Reading a nanobody interface on OsmC, one variant at a time

Target, osmotically inducible protein OsmC from Flavobacteriales: MGKAGFGQKIKKNIFIAMQVKLTHKKEFHSSISNGRGHSISIDNNTDVNSKGPSPMELVLMGVAGCSSIGIVRILKQQKTYFNNLEIIVDGKTKNSHPKIFTEIHAKVYVSGDVDSKKFYRAVDLTFKKYCSVSLTFSESTKIFYYVFVNNKQIFN
Binder, the starting nanobody (VHH): QVQLVESGGGLVQPGGSLRLSCAASGSIIRFSDMGWYRQAPGKQRELVAHILYNDSTNYADSVKGRFTISRDNAKNTVYLQMNSLKPEDTAVYYCNEVELAPYDRDGKPVPSYTSWGQGTQVTVSS

Predicted starting complex, target first:
Amino acid sequence: MGKAGFGQKIKKNIFIAMQVKLTHKKEFHSSISNGRGHSISIDNNTDVNSKGPSPMELVLMGVAGCSSIGIVRILKQQKTYFNNLEIIVDGKTKNSHPKIFTEIHAKVYVSGDVDSKKFYRAVDLTFKKYCSVSLTFSESTKIFYYVFVNNKQIFN
Amino acid sequence: QVQLVESGGGLVQPGGSLRLSCAASGSIIRFSDMGWYRQAPGKQRELVAHILYNDSTNYADSVKGRFTISRDNAKNTVYLQMNSLKPEDTAVYYCNEVELAPYDRDGKPVPSYTSWGQGTQVTVSS
Repeated sequence: MGKAGFGQKIKKNIFIAMQVKLTHKKEFHSSISNGRGHSISIDNNTDVNSKGPSPMELVLMGVAGCSSIGIVRILKQQKTYFNNLEIIVDGKTKNSHPKIFTEIHAKVYVSGDVDSKKFYRAVDLTFKKYCSVSLTFSESTKIFYYVFVNNKQIFN
Repeated sequence: QVQLVESGGGLVQPGGSLRLSCAASGSIIRFSDMGWYRQAPGKQRELVAHILYNDSTNYADSVKGRFTISRDNAKNTVYLQMNSLKPEDTAVYYCNEVELAPYDRDGKPVPSYTSWGQGTQVTVSS
């Protein structure tokens, strides 16, 4: 691999779209805030007295949250009503350090009188185009999804 | 890696009861869709019961009303309570995640496979 050549510059006036602040509390427990009135706790995932999710769990929470927003937005555009939407996100890591995610699996469950083809399209479009969190990881992590309507898996 | 260990089988008389356990180690199964399967000699493995992430359950017709699947999140364990046992329930019982077919990010179906443990033998005879 070559080195960066001459002429590399750091762009002034970098636009910061998002910002969070971590405040350490005790041991591995910290609070993280977005400065808009929201905060979460994080902690080590090996302590039964843990005060919050681990950093790796936050990645999965980000995938679940981002995909739900994408799906709900598309369902609203379709005028598709649903009773409940739940998303289970599993992360598989490599066995050696650093134990990064190699695969993320999103199982998407909707209940109600929901057209299966419309719902499948909403999920597919979300993961293909609109879930920015999962797309941010897509070069290093394989992303898979599963679609369920009323507890039955749906296929395209 | 994740291991699912089945236990609780044994020899029992018709009409008896057994409780099978599926203990997971190396992975959390709290929100997994889990199933109990069985395979009698010379027969194909069949799904007996499953419990979904939201605790919704489903049963094969042959066991409905007699078997109950449940989950204990504190123990990372899934159970199969088998009541009113019959000789035709004789089989090796296996626990596994319900087999699912994923799509990749481009919307293409991806082949998947799963591995099975040793299971636990249930024998119902007088």

Every structure and every outcome below is an in silico prediction, resting on how a model judges the interface; nothing is measured. Numbering runs sequentially along each chain as shown.

The site on the target is largely a sheet surface rich in aromatic rings. The binder's CDR3 covers F144, Y145 and Y146, with Y120, L135 and S138 on nearby helices and F155 near the chain's end. CDR1 and CDR2 cover a second patch: E86, I88 and Y109 on strands, and N151 in a loop. Charged residues, among them D90 and K107, lie close by. Each variant below is made from the template, meaning the best design so far, and is compared with it.

1. In the binder's CDR1, F31 sits against the target's I88; in CDR3, P102 lies on F144 and Y146. What happens with the edits F31Y and P102R?
Result: The calculation calls it roughly level, and the template stays as it was. Y31 still meets I88, and R102 still lies on F144 and Y146. Nearby, A101 gains contact with F155 while Y103 loses it. Tyrosine keeps the aromatic ring, which may be why little changes at position 31.

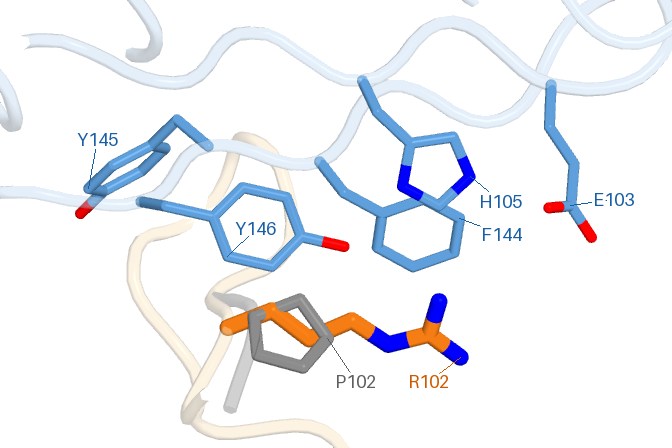
Close-up of P102R, with the old side chain gray, the new one orange and the target's F144, Y145 and Y146 among the residues in blue. Dashes in these pictures mark polar contacts in a single prediction; a bond that most other predictions lack is treated as absent in the text.

2. Y103, in CDR3, rests against the target's Y120, Y145 and F155, its side chain hydrogen-bonds to the backbone of N156, and its backbone pairs with that of Y145. Can tryptophan do the same work, in the edits F31W and Y103W?
Result: The modelled interaction gets weaker, so neither edit is kept. W31 still touches I88, and W103 keeps its three neighbours and the backbone pairing. Only the bond to N156 disappears. That loss or the extra bulk of tryptophan may matter, but the two edits are not separated.

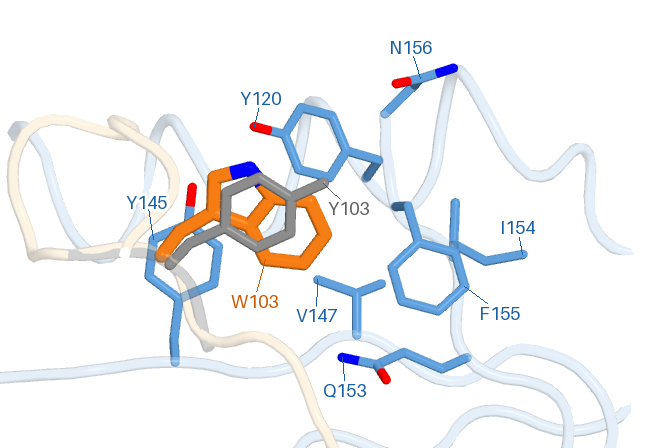
Close-up of Y103W, with Y120, Y145, F155 and N156 among the target residues drawn.

3. Y53, in CDR2, hydrogen-bonds to the target's E86 and lies against E86, I88 and Y109. A101, in CDR3, offers a backbone hydrogen bond to Q153. How does the design respond to Y53D with A101Y?
Result: This variant is strongly disfavored by the calculation, and the template stands. D53 forms a salt bridge with K107 but also sits near D90, another acid. D33 turns from Y109 to K107, and F31 leaves I88. Y101 keeps the Q153 bond and adds contact with F155. The new salt bridges apparently don't repay the loss of the tyrosine's ring and the repulsion between acids.

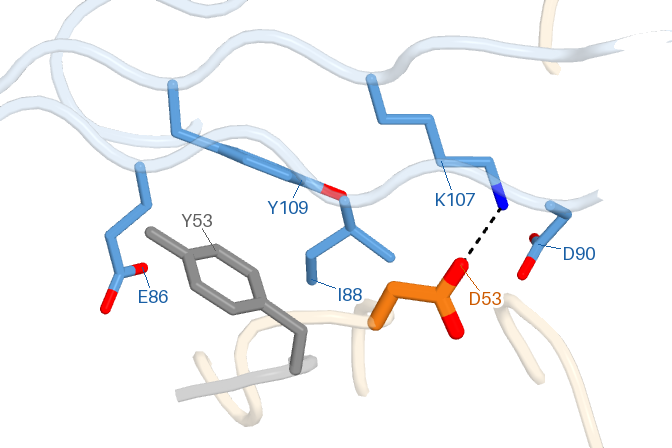
Close-up of Y53D, with E86, I88, D90, K107 and Y109 of the target drawn.

4. L52, in CDR2, sits against the target's N151. R105, in CDR3, lies along L135 and S138 and pairs backbone to backbone with I143. Do smaller side chains serve, in L52T and R105H?
Result: The modelled interaction gets much weaker, and the edits are dropped. The model cannot place this variant with confidence, so there are no new contacts to read. Threonine is smaller and less greasy than leucine, and histidine is shorter than arginine; either change could cost contact, and the pair leaves open which matters more.

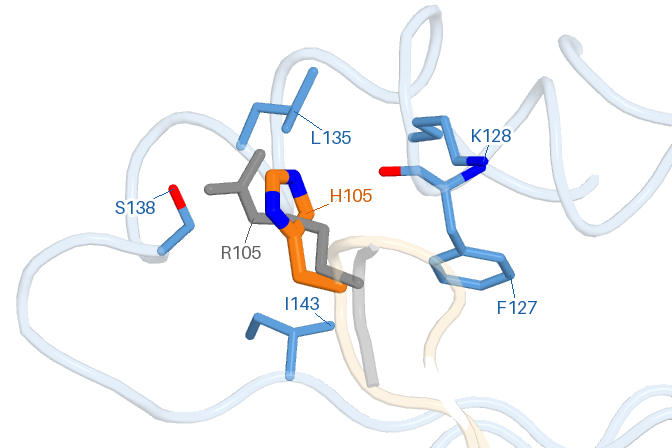
Close-up of R105H, with L135, S138 and I143 among the target residues drawn.

5. D55, in CDR2, has no lasting contact with the target, while P102 still covers F144 and Y146. What if both become glycine, as D55G and P102G?
Result: The modelled interaction gets stronger, and both edits pass into the template. The contacts don't explain it: G55 touches nothing lasting, and G102 only grazes Y145 and Y146, less than the proline did. Glycine's flexibility may let the loops settle better, but that is a guess, and the gain belongs to the pair.

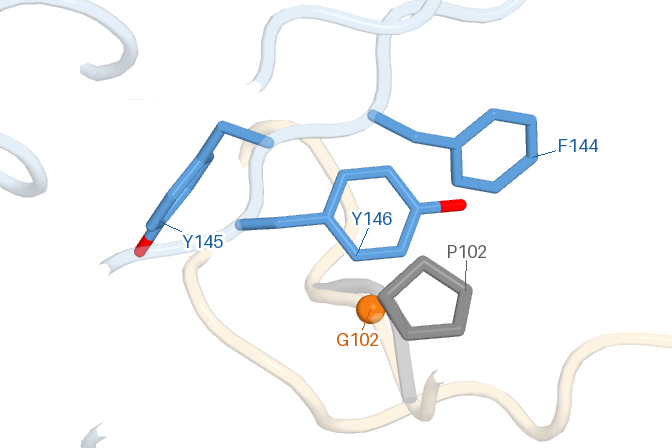
Close-up of P102G, with F144, Y145 and Y146 of the target drawn.

6. Y103 retains its aromatic neighbours and its bond to N156, and next to it D104 lies against the target's F144. Which features count, if the edits are Y103F and D104R?
Result: The variant is heavily disfavored by the calculation, and the template is unchanged. F103 keeps Y145, by side chain and by backbone, but loses Y120, F155 and the N156 bond. R104 still reaches F144. Phenylalanine has no hydroxyl with which to make the lost bond, which may be part of the cost; the charge reversal at 104 may be another.

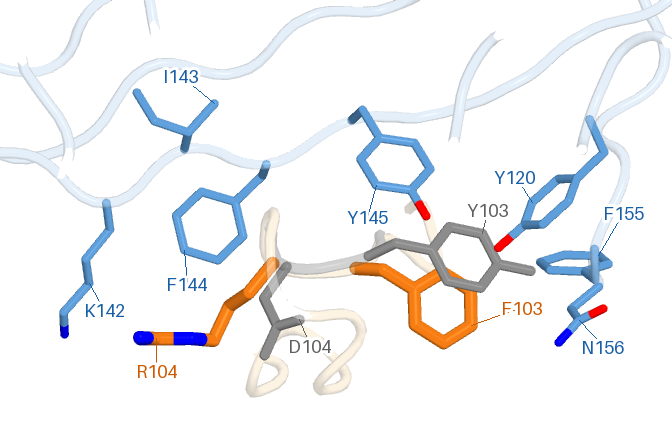
Close-up of Y103F and D104R, with Y120, F144, Y145, F155 and N156 among the target residues drawn.

7. F31 meets I88 and L52 meets N151, both through nonpolar side chains. Would the flexible methionine and the polar glutamine do as well, in F31M and L52Q?
Result: The modelled interaction becomes much weaker, and neither edit is carried on. Yet M31 still touches I88, and Q52 stays on N151 and even gains a hydrogen bond to its backbone. The listed contacts therefore don't account for the drop. One possibility is that the site misses the phenylalanine's ring or the leucine's greasy surface.

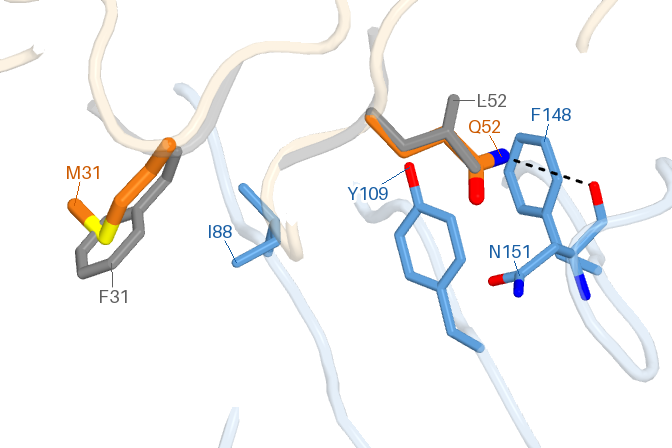
Close-up of L52Q and F31M, with I88, Y109, F148 and N151 of the target drawn.

8. D33, in CDR1, hydrogen-bonds to the target's Y109, beside Y53 with its bond to E86 and its packing on E86, I88 and Y109. What follows from D33V and Y53R?
Result: The calculation turns sharply against this variant, and the template stays. No reliable placement comes out of the model. Valine's side chain cannot hydrogen-bond to Y109, and arginine has no aromatic ring to replace the tyrosine's, so both halves of this patch probably suffer.

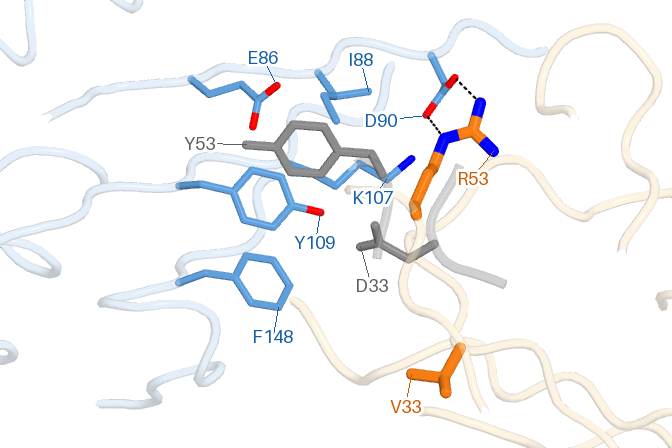
Close-up of Y53R and D33V, with E86, I88, D90, K107, Y109 and F148 of the target drawn.

9. Here the edits are gentle: L52I, where leucine meets N151, and D104N, where aspartate lies against F144. Does near-identical shape suffice?
Result: The modelled interaction gets weaker, though not drastically, and the template is kept. I52 still touches N151 and N104 still touches F144, but neighbouring N54 loses its hydrogen bond to N151. That loss may contribute, as may the missing negative charge at 104.

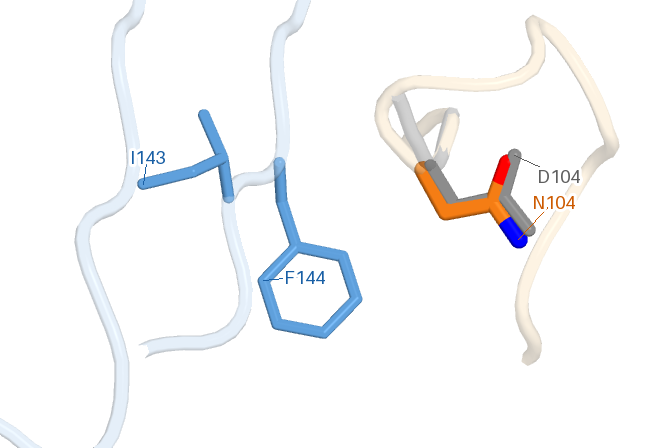
Close-up of D104N, with I143 and F144 of the target drawn.

10. The patch around Y109 is tested again, with D33Y replacing the acid that bonds to Y109 and Y53F removing only the hydroxyl of the residue that bonds to E86. Is an all-aromatic pair enough?
Result: It is strongly disfavored by the calculation, and the template remains. Again the model finds no placement it trusts. F53 keeps a ring but cannot hydrogen-bond to E86, and Y33 is bulkier and lacks the acid's charge; the result can't be assigned to one of them.

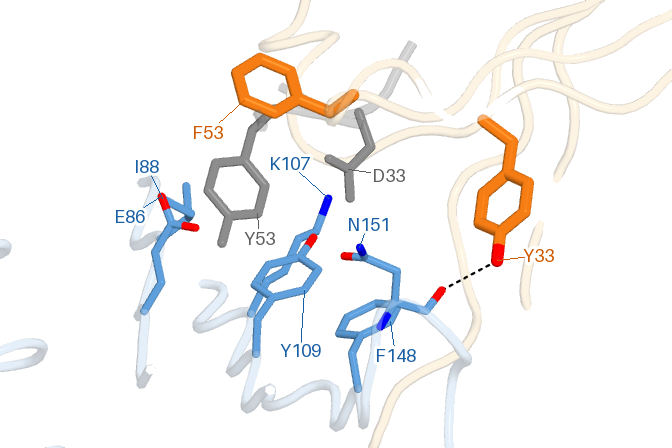
Close-up of Y53F and D33Y, with E86, I88, K107, Y109, F148 and N151 of the target drawn.

11. Y103 contacts Y120, Y145, F155 and the backbone of N156, while P109, further along CDR3, has no lasting contact. What do Y103H and P109L do?
Result: The modelled interaction gets stronger, and both edits join the template. H103 hydrogen-bonds to Y120, stays against Y120 and Y145, and keeps the backbone pairing with Y145. It gives up F155 and N156, but L109 now covers F155. Histidine is both aromatic and polar, and leucine is greasy, which plausibly suits these neighbours; the share of each edit is unknown.

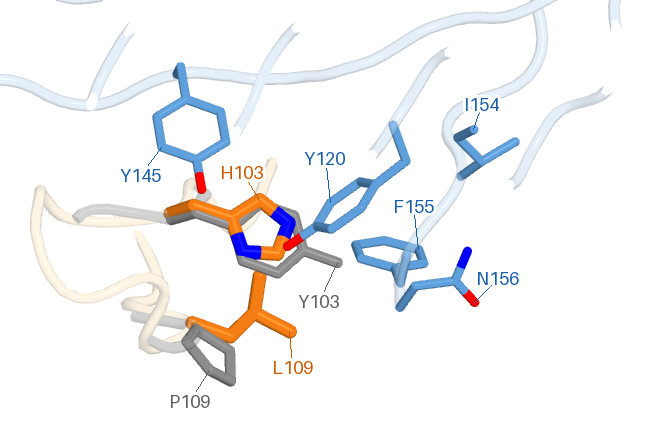
Close-up of Y103H and P109L, with Y120, Y145, F155 and N156 among the target residues drawn.

12. G107, in CDR3, only brushes the target's Y120, D124, K128 and Y145, and F31 still sits on I88. Does adding charge and bulk help, through G107D and F31W?
Result: The calculation disfavors the variant, and the template is retained. W31 remains on I88. D107 gains a salt bridge with K128 but also comes near D124, which is acidic too. Repulsion there may offset the attraction, though the tryptophan could equally be to blame.

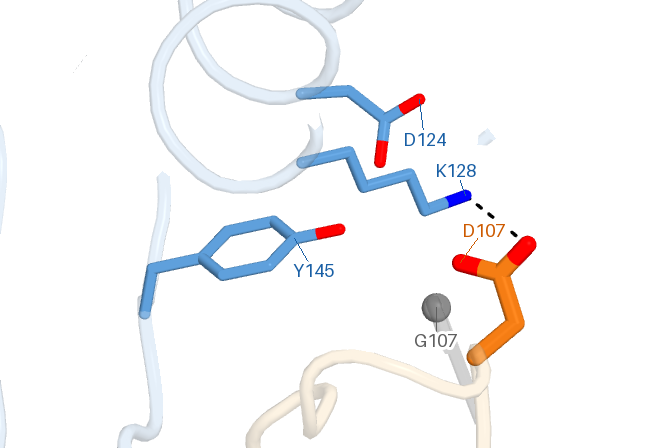
Close-up of G107D, with D124, K128 and Y145 of the target drawn.

13. Position 101 contributes a backbone hydrogen bond to Q153, and D104 rests on F144. Would greasier side chains pay off, in A101I and D104I?
Result: The modelled interaction is weaker, so the edits are not adopted. Contacts look intact or better: I101 keeps its bond and adds F155, and I104 still meets F144. The tally doesn't explain the loss; swapping a charged side chain for a greasy one at 104 may be unfavorable.

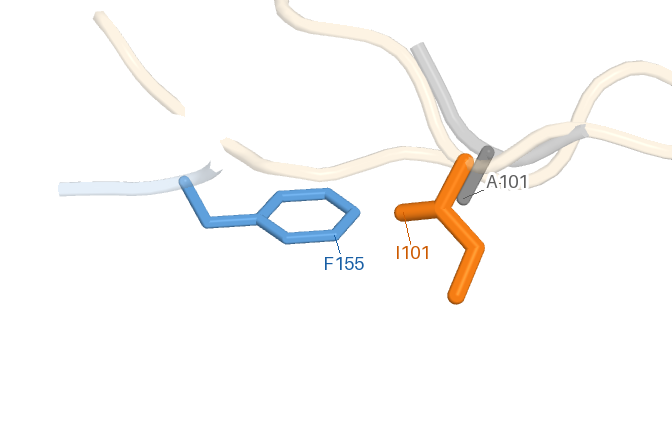
Close-up of A101I, with F155 of the target drawn.

14. N54, in CDR2, hydrogen-bonds to the target's N151, and F31 covers I88. Can close substitutes hold both points, in F31M and N54T?
Result: The predicted interaction is far weaker, and the template stays. On paper both contacts hold: M31 touches I88 and T54 bonds to N151, while D33 gains a salt bridge with K107. The contacts leave the drop unexplained. The missing ring at 31 is one candidate.

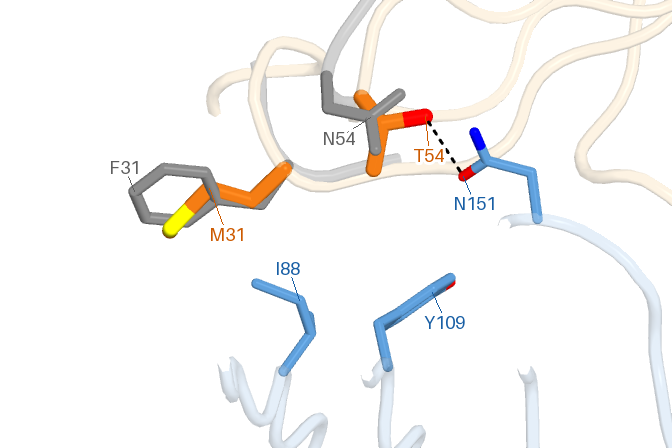
Close-up of N54T and F31M, with I88, Y109 and N151 of the target drawn.

15. H103 bonds to Y120 and rests on Y120 and Y145; Y53 bonds to E86 and covers I88 and Y109. What if both rings go, through Y53D and H103R?
Result: The calculation disfavors this heavily, and nothing is carried forward. The model gives no trustworthy placement. Aspartate and arginine are charged and lack rings, a poor match, it seems, for two aromatic surroundings.

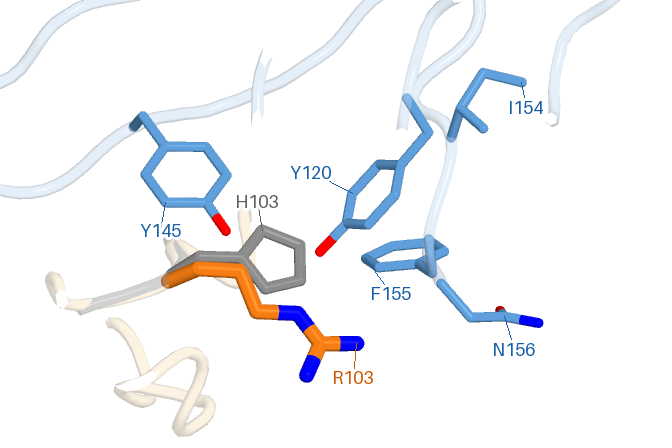
Close-up of H103R, with Y120, Y145, F155 and N156 among the target residues drawn.

16. A101 gives its backbone bond to Q153, and Y113, late in CDR3, has no lasting contact. Do two small serines, A101S and Y113S, change anything?
Result: The modelled interaction gets stronger, and the template takes on both edits. S101 keeps the backbone bond, and S113 just grazes K92. These contacts don't explain the gain, nor show which serine brings it.

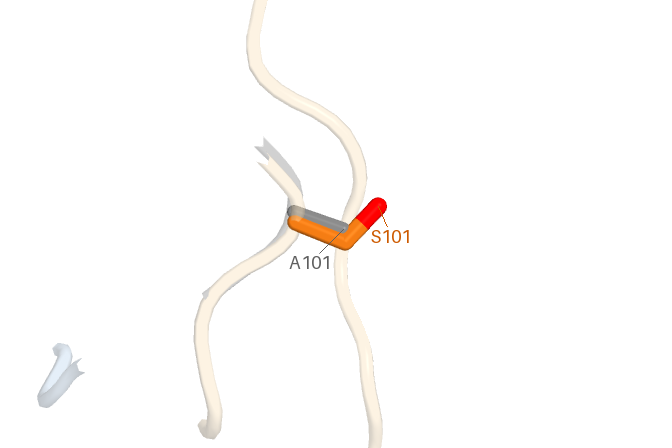
Close-up of A101S, where no target residue is close enough to be drawn.

17. D104 lies against F144, and G107 makes only light contact with K128 and Y145. How do D104T and G107S fare?
Result: The modelled interaction gets much weaker, and the template holds. The binder shifts on the target. S107 gains Y146 and a bond to Q153, and T104 moves to Y145. Salt bridges appear from D33 to K107 and E99 to K92. Lost are D33's bond to Y109, S101's backbone bond to Q153 and H103's contact with Y120. The new contacts seemingly don't repay the old ones.

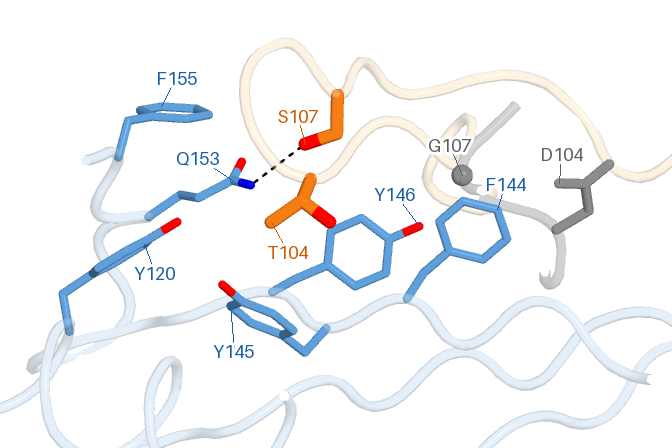
Close-up of D104T and G107S, the old binder laid onto the new pose, with Y120, F144, Y145, Y146 and Q153 among the target residues drawn.

18. Y53 still bonds to E86 beside I88 and Y109, and L109 covers F155. What do Y53F and L109T cost or gain?
Result: The calculation strongly disfavors the pair, and the template is unchanged. No dependable placement emerges. Phenylalanine lacks the hydroxyl, and threonine offers F155 less greasy surface; either may contribute.

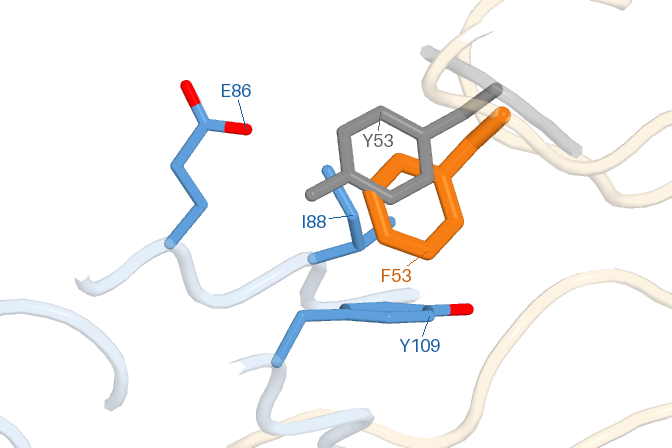
Close-up of Y53F, the variant laid onto the earlier design's pose, with E86, I88 and Y109 of the target drawn.

The best design overall is the template from variant 16, carrying D55G, P102G, Y103H, P109L, A101S and Y113S. Its predicted interaction is far stronger than the starting design's.

Final binder: QVQLVESGGGLVQPGGSLRLSCAASGSIIRFSDMGWYRQAPGKQRELVAHILYNGSTNYADSVKGRFTISRDNAKNTVYLQMNSLKPEDTAVYYCNEVELSGHDRDGKLVPSSTSWGQGTQVTVSS

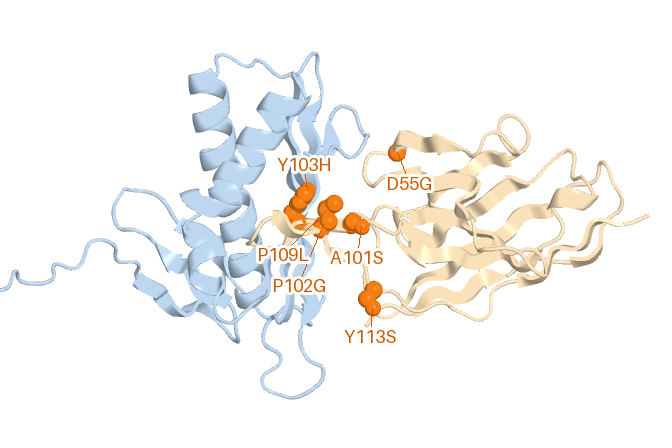
The whole final complex, target pale blue and binder pale orange, with the side chains that differ from the start as orange spheres.

What does this target want from a binder, as far as these predictions go? On the patch around I88 and Y109, they favor a tyrosine at 53, with both ring and hydroxyl: aspartate, arginine and phenylalanine all come out much weaker, though always beside a second edit. Aspartate at 33 suits Y109, and no replacement there holds up. At 31 an aromatic ring looks best; tyrosine is level with phenylalanine, while tryptophan and methionine appear only in weaker variants. Leucine at 52 and asparagine at 54 are best left facing N151.

On the aromatic patch, the predictions favor histidine at 103, against Y120 and Y145, together with a greasy leucine at 109 for F155. Position 101 works through its backbone, so a small side chain is enough. Aspartate at 104 and arginine at 105 are worth keeping, since every variant that changes them is predicted weaker. Glycine at 55 and 102 and serine at 113 arrive in favorable pairs, for reasons the contacts don't show.

What to avoid is trading rings for charge, or placing acids near D90 or D124. A new salt bridge or hydrogen bond is no guarantee either: several variants gain one and are still predicted to bind less well.